The starting design is a 63-residue minibinder with three helices, set against a putative thioesterase domain-containing protein from Ignatzschineria. All structures and binding effects described here are computed, not measured.

Target sequence: MEKEQVTSLVELESNDYRDSSGSANLQEKGESGDEDICHYLSTWLAKEIPISQSLALTPLSWEQRKLIFKVPLQPNRNHMGTGFGGSLYTASLLVAWSWLHLKLRELGVTEGIHIVIQDAHIHYPAPMKADALAICEASSVAAWNRFAKMFSRYGRGRISLESHLESEGITTTQFKGDFVVYRA

Starting binder: QEPLEIDIEELTREEREEFERAFDALTDMSPEEVDDEEELEEAMEEFDVVVEALKAAIEERQQ

Computed backbone of the complex, before any changes:
Amino acid sequence: MEKEQVTSLVELESNDYRDSSGSANLQEKGESGDEDICHYLSTWLAKEIPISQSLALTPLSWEQRKLIFKVPLQPNRNHMGTGFGGSLYTASLLVAWSWLHLKLRELGVTEGIHIVIQDAHIHYPAPMKADALAICEASSVAAWNRFAKMFSRYGRGRISLESHLESEGITTTQFKGDFVVYRA
Amino acid sequence: QEPLEIDIEELTREEREEFERAFDALTDMSPEEVDDEEELEEAMEEFDVVVEALKAAIEERQQ
Repeated sequence: MEKEQVTSLVELESNDYRDSSGSANLQEKGESGDEDICHYLSTWLAKEIPISQSLALTPLSWEQRKLIFKVPLQPNRNHMGTGFGGSLYTASLLVAWSWLHLKLRELGVTEGIHIVIQDAHIHYPAPMKADALAICEASSVAAWNRFAKMFSRYGRGRISLESHLESEGITTTQFKGDFVVYRA
Repeated sequence: QEPLEIDIEELTREEREEFERAFDALTDMSPEEVDDEEELEEAMEEFDVVVEALKAAIEERQQ
């Protein structure tokens, strides 16, 4: 069962894009499909990563495989009234982690796996002075294909993902995380 | 593409270090190397050799 699931990981990625019969229905379900994924992720994070609730992170969009969270200032403020660095780091990490989680879920890879962050780098170019968006762009096709081939063959793969926060159009974090996915 | 998985928990400490070192080398490929399908295949073939040797060591201990 796991071998069949892993072997078809790359095929499911291709078939998901080619099986756009769901896309033909998306004009009627496009917003509900995106809202369904964001609702799923919100519920999932609240249950499985409860610290996300303390930061009040809210998934807003999964369009074109770009993941966006709302990051409110108020619960994440420091003593100066700007965003607390630890909260900004956590939001940057979780939007990238969640991006990977959603991609794996699309491919039916949801059971018996772990996603761990192995290395992280963050830069804080400017203070967060208002509510922010945490944004994770889709990986390149090449990076994803490499990860998928490795995971499919070895039950273990590594992928680097980048995210950032912006507040009022100003970048407040630049984040890079190296994630490992493996079967437990 | 055939799976080639190994049970990390059956490795000795030294074997696990070898596995992780080889895995890190495979994952540290530059973007240019990742875009080159032949380079990726060559890197995976090198890692396969390491994994096969470690699997053989596990099997030998279980006899």

Residues numbered above 100 are the target's, and the rest are the binder's. The binder's N-terminal loop runs along target residues R153 to G155, with E5 forming a salt bridge to R183. Helix 1 lays F19 and F23 against the strand beginning at R156, while D28 pairs with R158. V34 in helix 2 touches A142 and R146, and helix 3 brings L40 to R146 and M44, F47 and D48 to Y154. Each mutant is compared with the parent sequence, meaning the best design so far.

What happens to predicted affinity when L to I at position 4 is introduced?

Result: It falls. Both residues make a backbone hydrogen bond with R153 and pack against it, but only leucine also reaches Y154. Isoleucine branches closer to the backbone, which probably suits this spot less well. L4 stays.

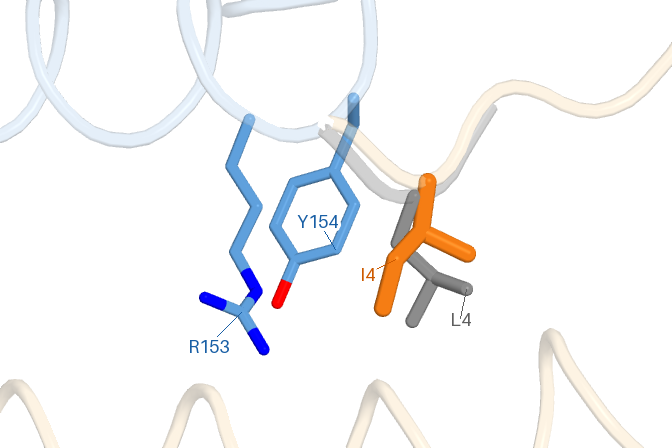
L to I at position 4 beside R153 and Y154, with the old side chain gray, the new one orange and target residues blue. Each close-up shows one of several predicted models, with close polar atoms joined by dashes; the text follows the consensus of the predictions, so the two can differ.

Does F to R at position 47 give better predicted affinity than the parent sequence has?

Result: No, far poorer. F47 in helix 3 rests against Y154, whereas the arginine mutant cannot be placed reliably on the target. Trading an aromatic ring for a positive charge near R153 is a plausible cause. F47 stays.

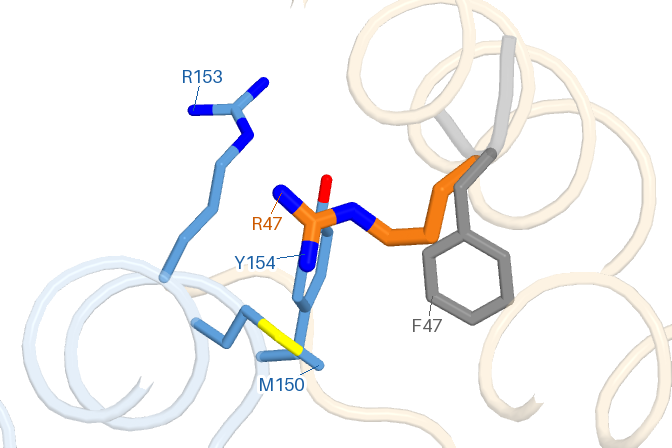
F to R at position 47 near M150, R153 and Y154, with the mutant laid onto the earlier design's pose.

What's the modelled binding outcome of L to V at position 26?

Result: An improvement. Valine keeps this helix 1 position against M150 but gives up the backbone hydrogen bond to R146, which M29 now makes. D24 gains a salt bridge with R158, and M44 meets M150 as T27 leaves it. The smaller side chain may let its neighbours settle more favorably. V26 joins the parent sequence.

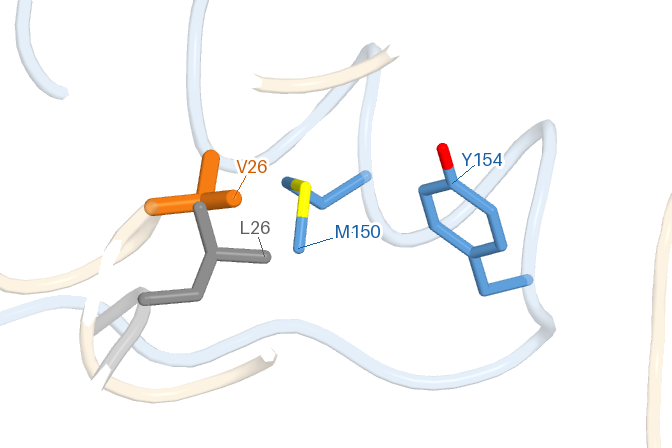
L to V at position 26, with M150 and Y154.

What happens to computed affinity with P to D at position 31?

Result: It rises. Proline in helix 2 only grazes A142, while aspartate packs against it and hydrogen bonds to S140. A polar side chain seems to suit this edge of the site. D31 is carried forward.

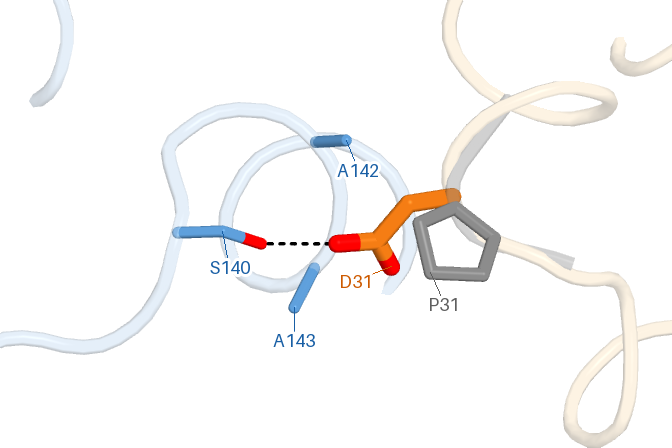
P to D at position 31, with S140, A142 and A143.

Do E to M at position 5 and M to F at position 29 together give better predicted affinity?

Result: No, about equal. M5 still touches Y154 and G155, but packs on R183 in place of the salt bridge. F29 trades a backbone hydrogen bond to R146 for packing. The binder shifts: E32 and V34 gain backbone bonds to R146, while D24 and D28 lose R158 and D31 loses its bond to S140. Gains and losses may cancel, and neither edit is kept.

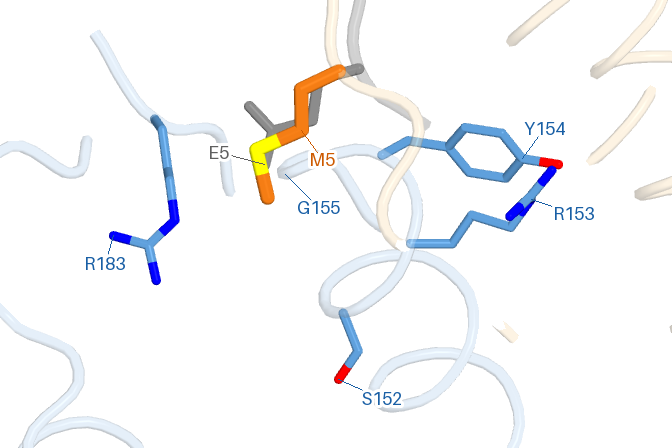
E to M at position 5, with S152, R153, Y154, G155 and R183.

What's the predicted binding outcome of I to L at position 8 with T to S at position 27?

Result: An improvement. Either residue at loop position 8 only brushes R156. S27 in helix 1 still packs on R158 but exchanges threonine's hydrogen bond there for a backbone bond to R146. The contacts change at position 27, yet neither edit is tested alone, so the credit belongs to the pair. Both enter the parent sequence.

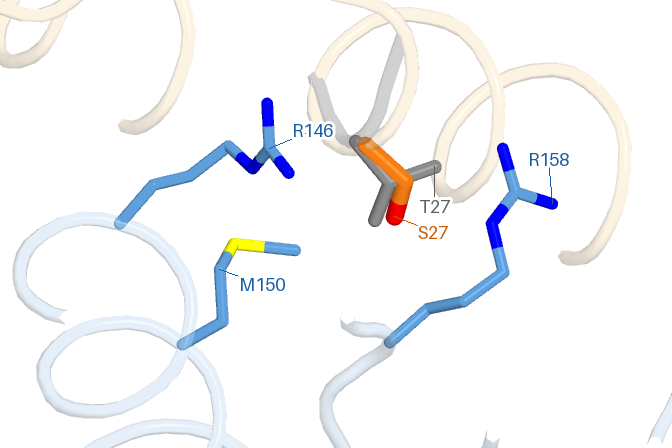
T to S at position 27, with R146, M150 and R158.

What happens to modelled affinity with F to W at position 23?

Result: It falls sharply. F23 lies across M150, R156, G157 and R158. Tryptophan reaches Y154 but leaves R158, and although E41 gains a salt bridge with K149, E2 and L4 lose their hold on R153. The larger ring probably crowds this site. F23 stays.

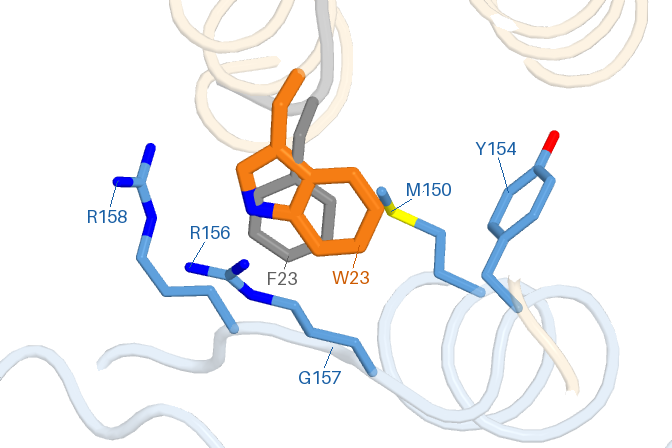
F to W at position 23, with M150, Y154, R156, G157 and R158.

Does L to Y at position 8 give better computed affinity?

Result: No, about equal. Tyrosine packs against R156, which leucine hardly reaches, and the binder's R16 no longer sits near that like charge. Both changes look helpful, so the contacts do not explain the flat outcome. L8 stays.

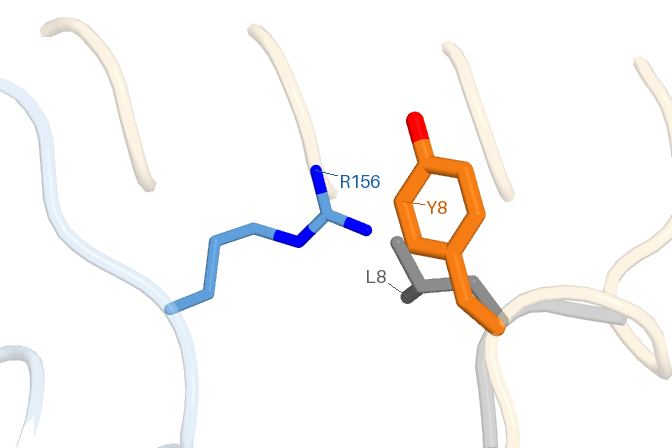
L to Y at position 8, with R156.

What's the predicted binding outcome of Q to F at position 1 with D to R at position 28?

Result: A large reduction. F1 leaves R153 for S152 and R183. R28 makes a backbone bond to R146, but puts a positive charge where aspartate paired with R158. The binder shifts, and E2 and L4 lose their backbone bonds to R153, with L4 bonding to Y154 instead. Either edit could be responsible, and both are dropped.

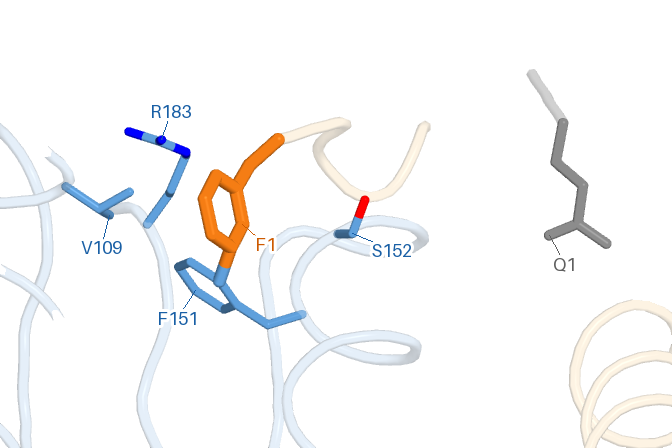
Q to F at position 1 near V109, F151, S152 and R183, with the old binder laid onto the new pose.

What happens to predicted affinity with E to P at position 2?

Result: It falls sharply. E2 makes a backbone hydrogen bond to R153, whereas proline has no lasting target contact here, and M44 also stops packing on Y154. Proline restricts the backbone and may alter how the loop lies in this mutant. E2 stays.

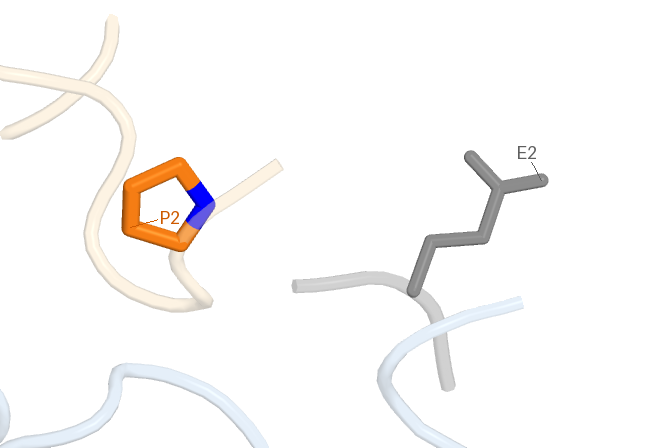
E to P at position 2, with the old binder laid onto the new pose and no target residue close enough to draw.

Does L to F at position 40 give better modelled affinity?

Result: No, about equal. The ring keeps this helix 3 position against R146 and adds M150. F23 gains contact with V180 and D24 bonds to Q118, but S27 and M29 lose their bonds to R146, as does D31 to S140. The exchange appears even, and L40 stays.

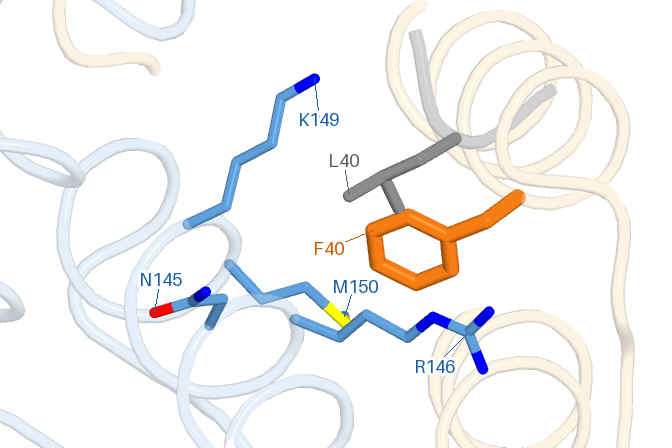
L to F at position 40, with N145, R146, K149 and M150.

What's the computed binding outcome of E to L at position 10?

Result: No meaningful shift. Neither side chain at this loop position makes steady contact with the target, so leucine presumably has nothing there to pack against. E10 stays.

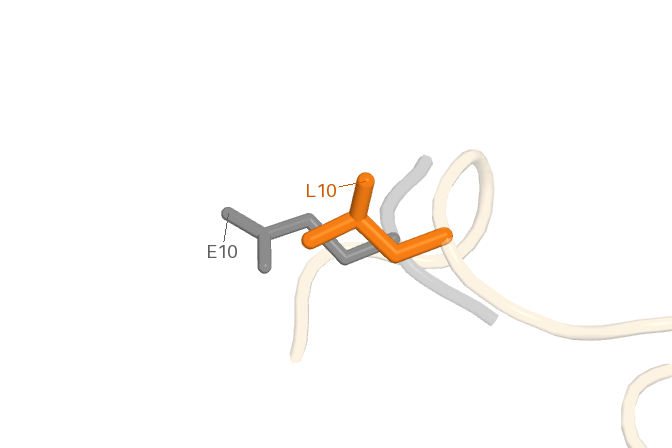
E to L at position 10, with no target residue close enough to draw.

What happens to predicted affinity with Q to L at position 1?

Result: It falls sharply. Glutamine rests on R153, while leucine moves to V109, F151, S152 and R183. As with phenylalanine, a hydrophobic residue seems to draw the terminus away from R153, and the new packing evidently does not compensate. Q1 stays.

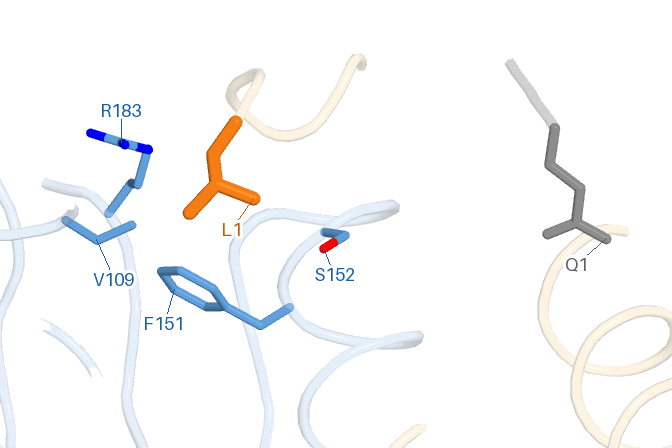
Q to L at position 1 near V109, F151, S152 and R183, with the old binder laid onto the new pose.

Does L to H at position 40 give better predicted affinity?

Result: No, far poorer. Histidine scarcely reaches R146, and the binder shifts so that E5 takes over the backbone bonding to R153 from E2 and L4. Since phenylalanine is tolerated here, polarity is a likelier problem than the ring itself. L40 stays.

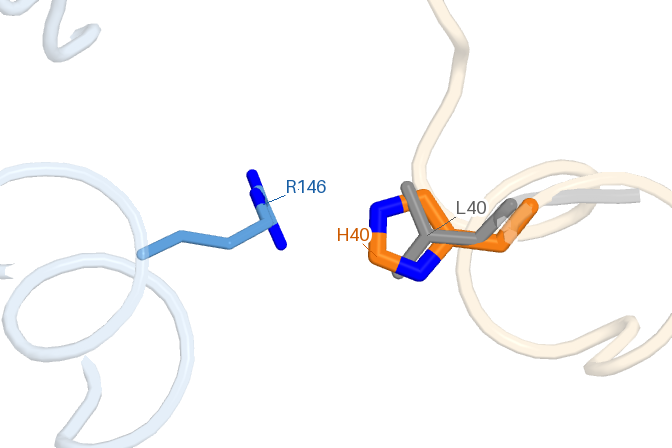
L to H at position 40 near R146, with the old binder laid onto the new pose.

What's the modelled binding outcome of E to V at position 39 with E to A at position 41?

Result: A large reduction. Neither helix 3 position holds steady contact with the target, before or after, yet the N-terminal loop slips, with E5 again replacing E2 and L4 at R153. Local contacts do not explain this, though removing negative charge may weaken attraction to an arginine-rich site. Both edits are dropped.

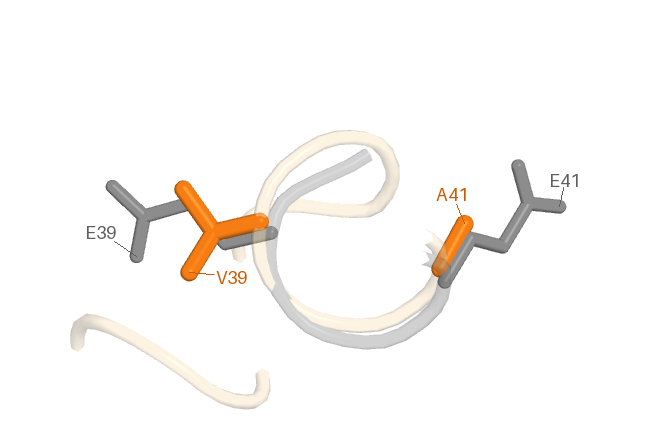
E to V at position 39 and E to A at position 41, with the old binder laid onto the new pose and no target residue close enough to draw.

What happens to computed affinity with E to R at position 5 and D to G at position 31?

Result: It falls. R5 still packs on Y154 and G155 but faces R183 with a like charge. G31 gives up S140 and A142 and only skims R146, while V34 loses its packing on A142 and R146. Both edits remove an acidic side chain's interaction, and their effects cannot be separated. Neither is kept.

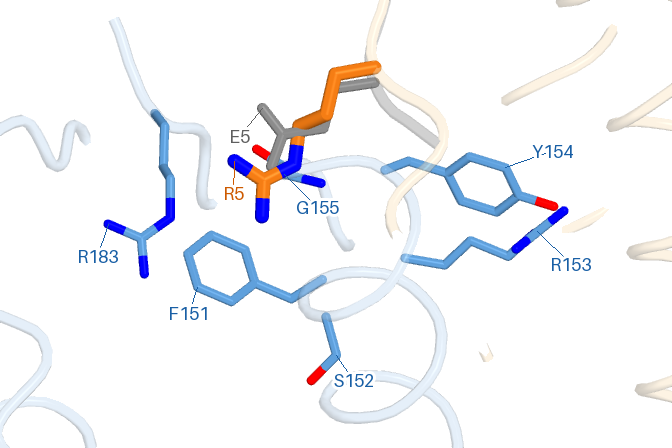
E to R at position 5, with F151, S152, R153, Y154, G155 and R183.

Do E to P at position 2 and L to F at position 40 together give better predicted affinity?

Result: No, about equal. This time P2 keeps the backbone bond to R153, and Q1 adds a hydrogen bond there. F40 again touches R146 and M150, while S27 and D31 lose their hydrogen bonds. The cost of proline thus appears to depend on context, with F40 offsetting it. The parent sequence is unchanged.

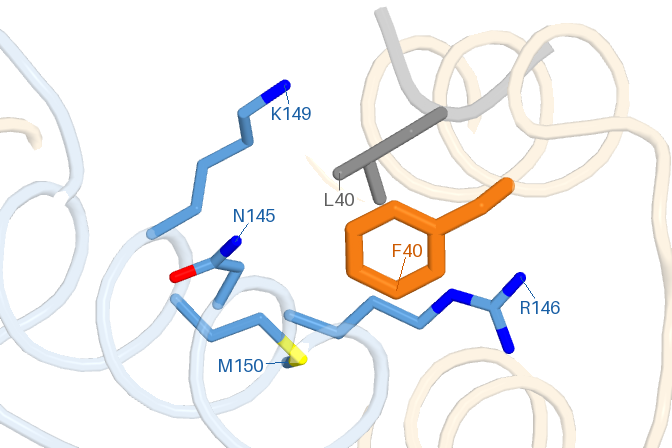
L to F at position 40, with N145, R146, K149 and M150.

The best design overall carries I to L at position 8, L to V at position 26, T to S at position 27 and P to D at position 31. It is predicted to bind far better than the start, with a confidently modelled interface.

Final binder: QEPLEIDLEELTREEREEFERAFDAVSDMSDEEVDDEEELEEAMEEFDVVVEALKAAIEERQQ

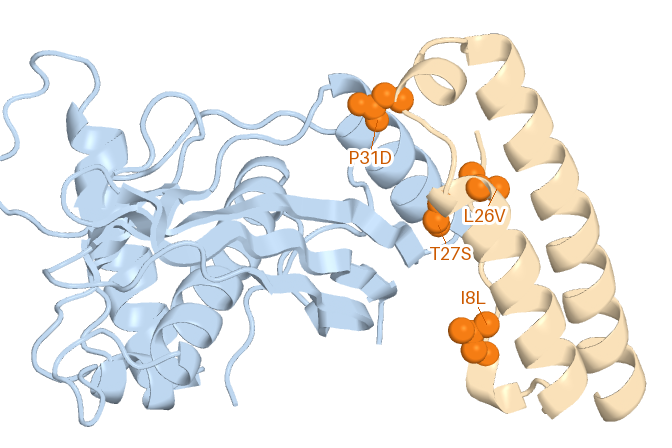
The whole final complex, with the target pale blue, the binder pale orange and side chains that differ from the start as orange spheres.

For this target, the predictions favor hydrophobic packing around M150 and Y154, ringed by acidic partners for the arginines. Shape matters in the packing: leucine at position 4, phenylalanine at 23 and 47, compact valine at 26, and leucine or phenylalanine at 40, with M44 lying between K149 and Y154. Around them, E5 pairs with R183, D24 and D28 with R158, and D48 with R153, while D31 bonds to S140. S27, favored together with L8, offers a backbone bond to R146, and Q1, E2 and L4 hold the N-terminal loop against R153.

The predictions argue against a hydrophobic residue at position 1, proline alone at 2, isoleucine at 4, tryptophan at 23, histidine at 40 and arginine at 47. They also suggest caution about placing positive charge opposite the target's arginines or removing the glutamates at 39 and 41, although those edits are only tested in pairs.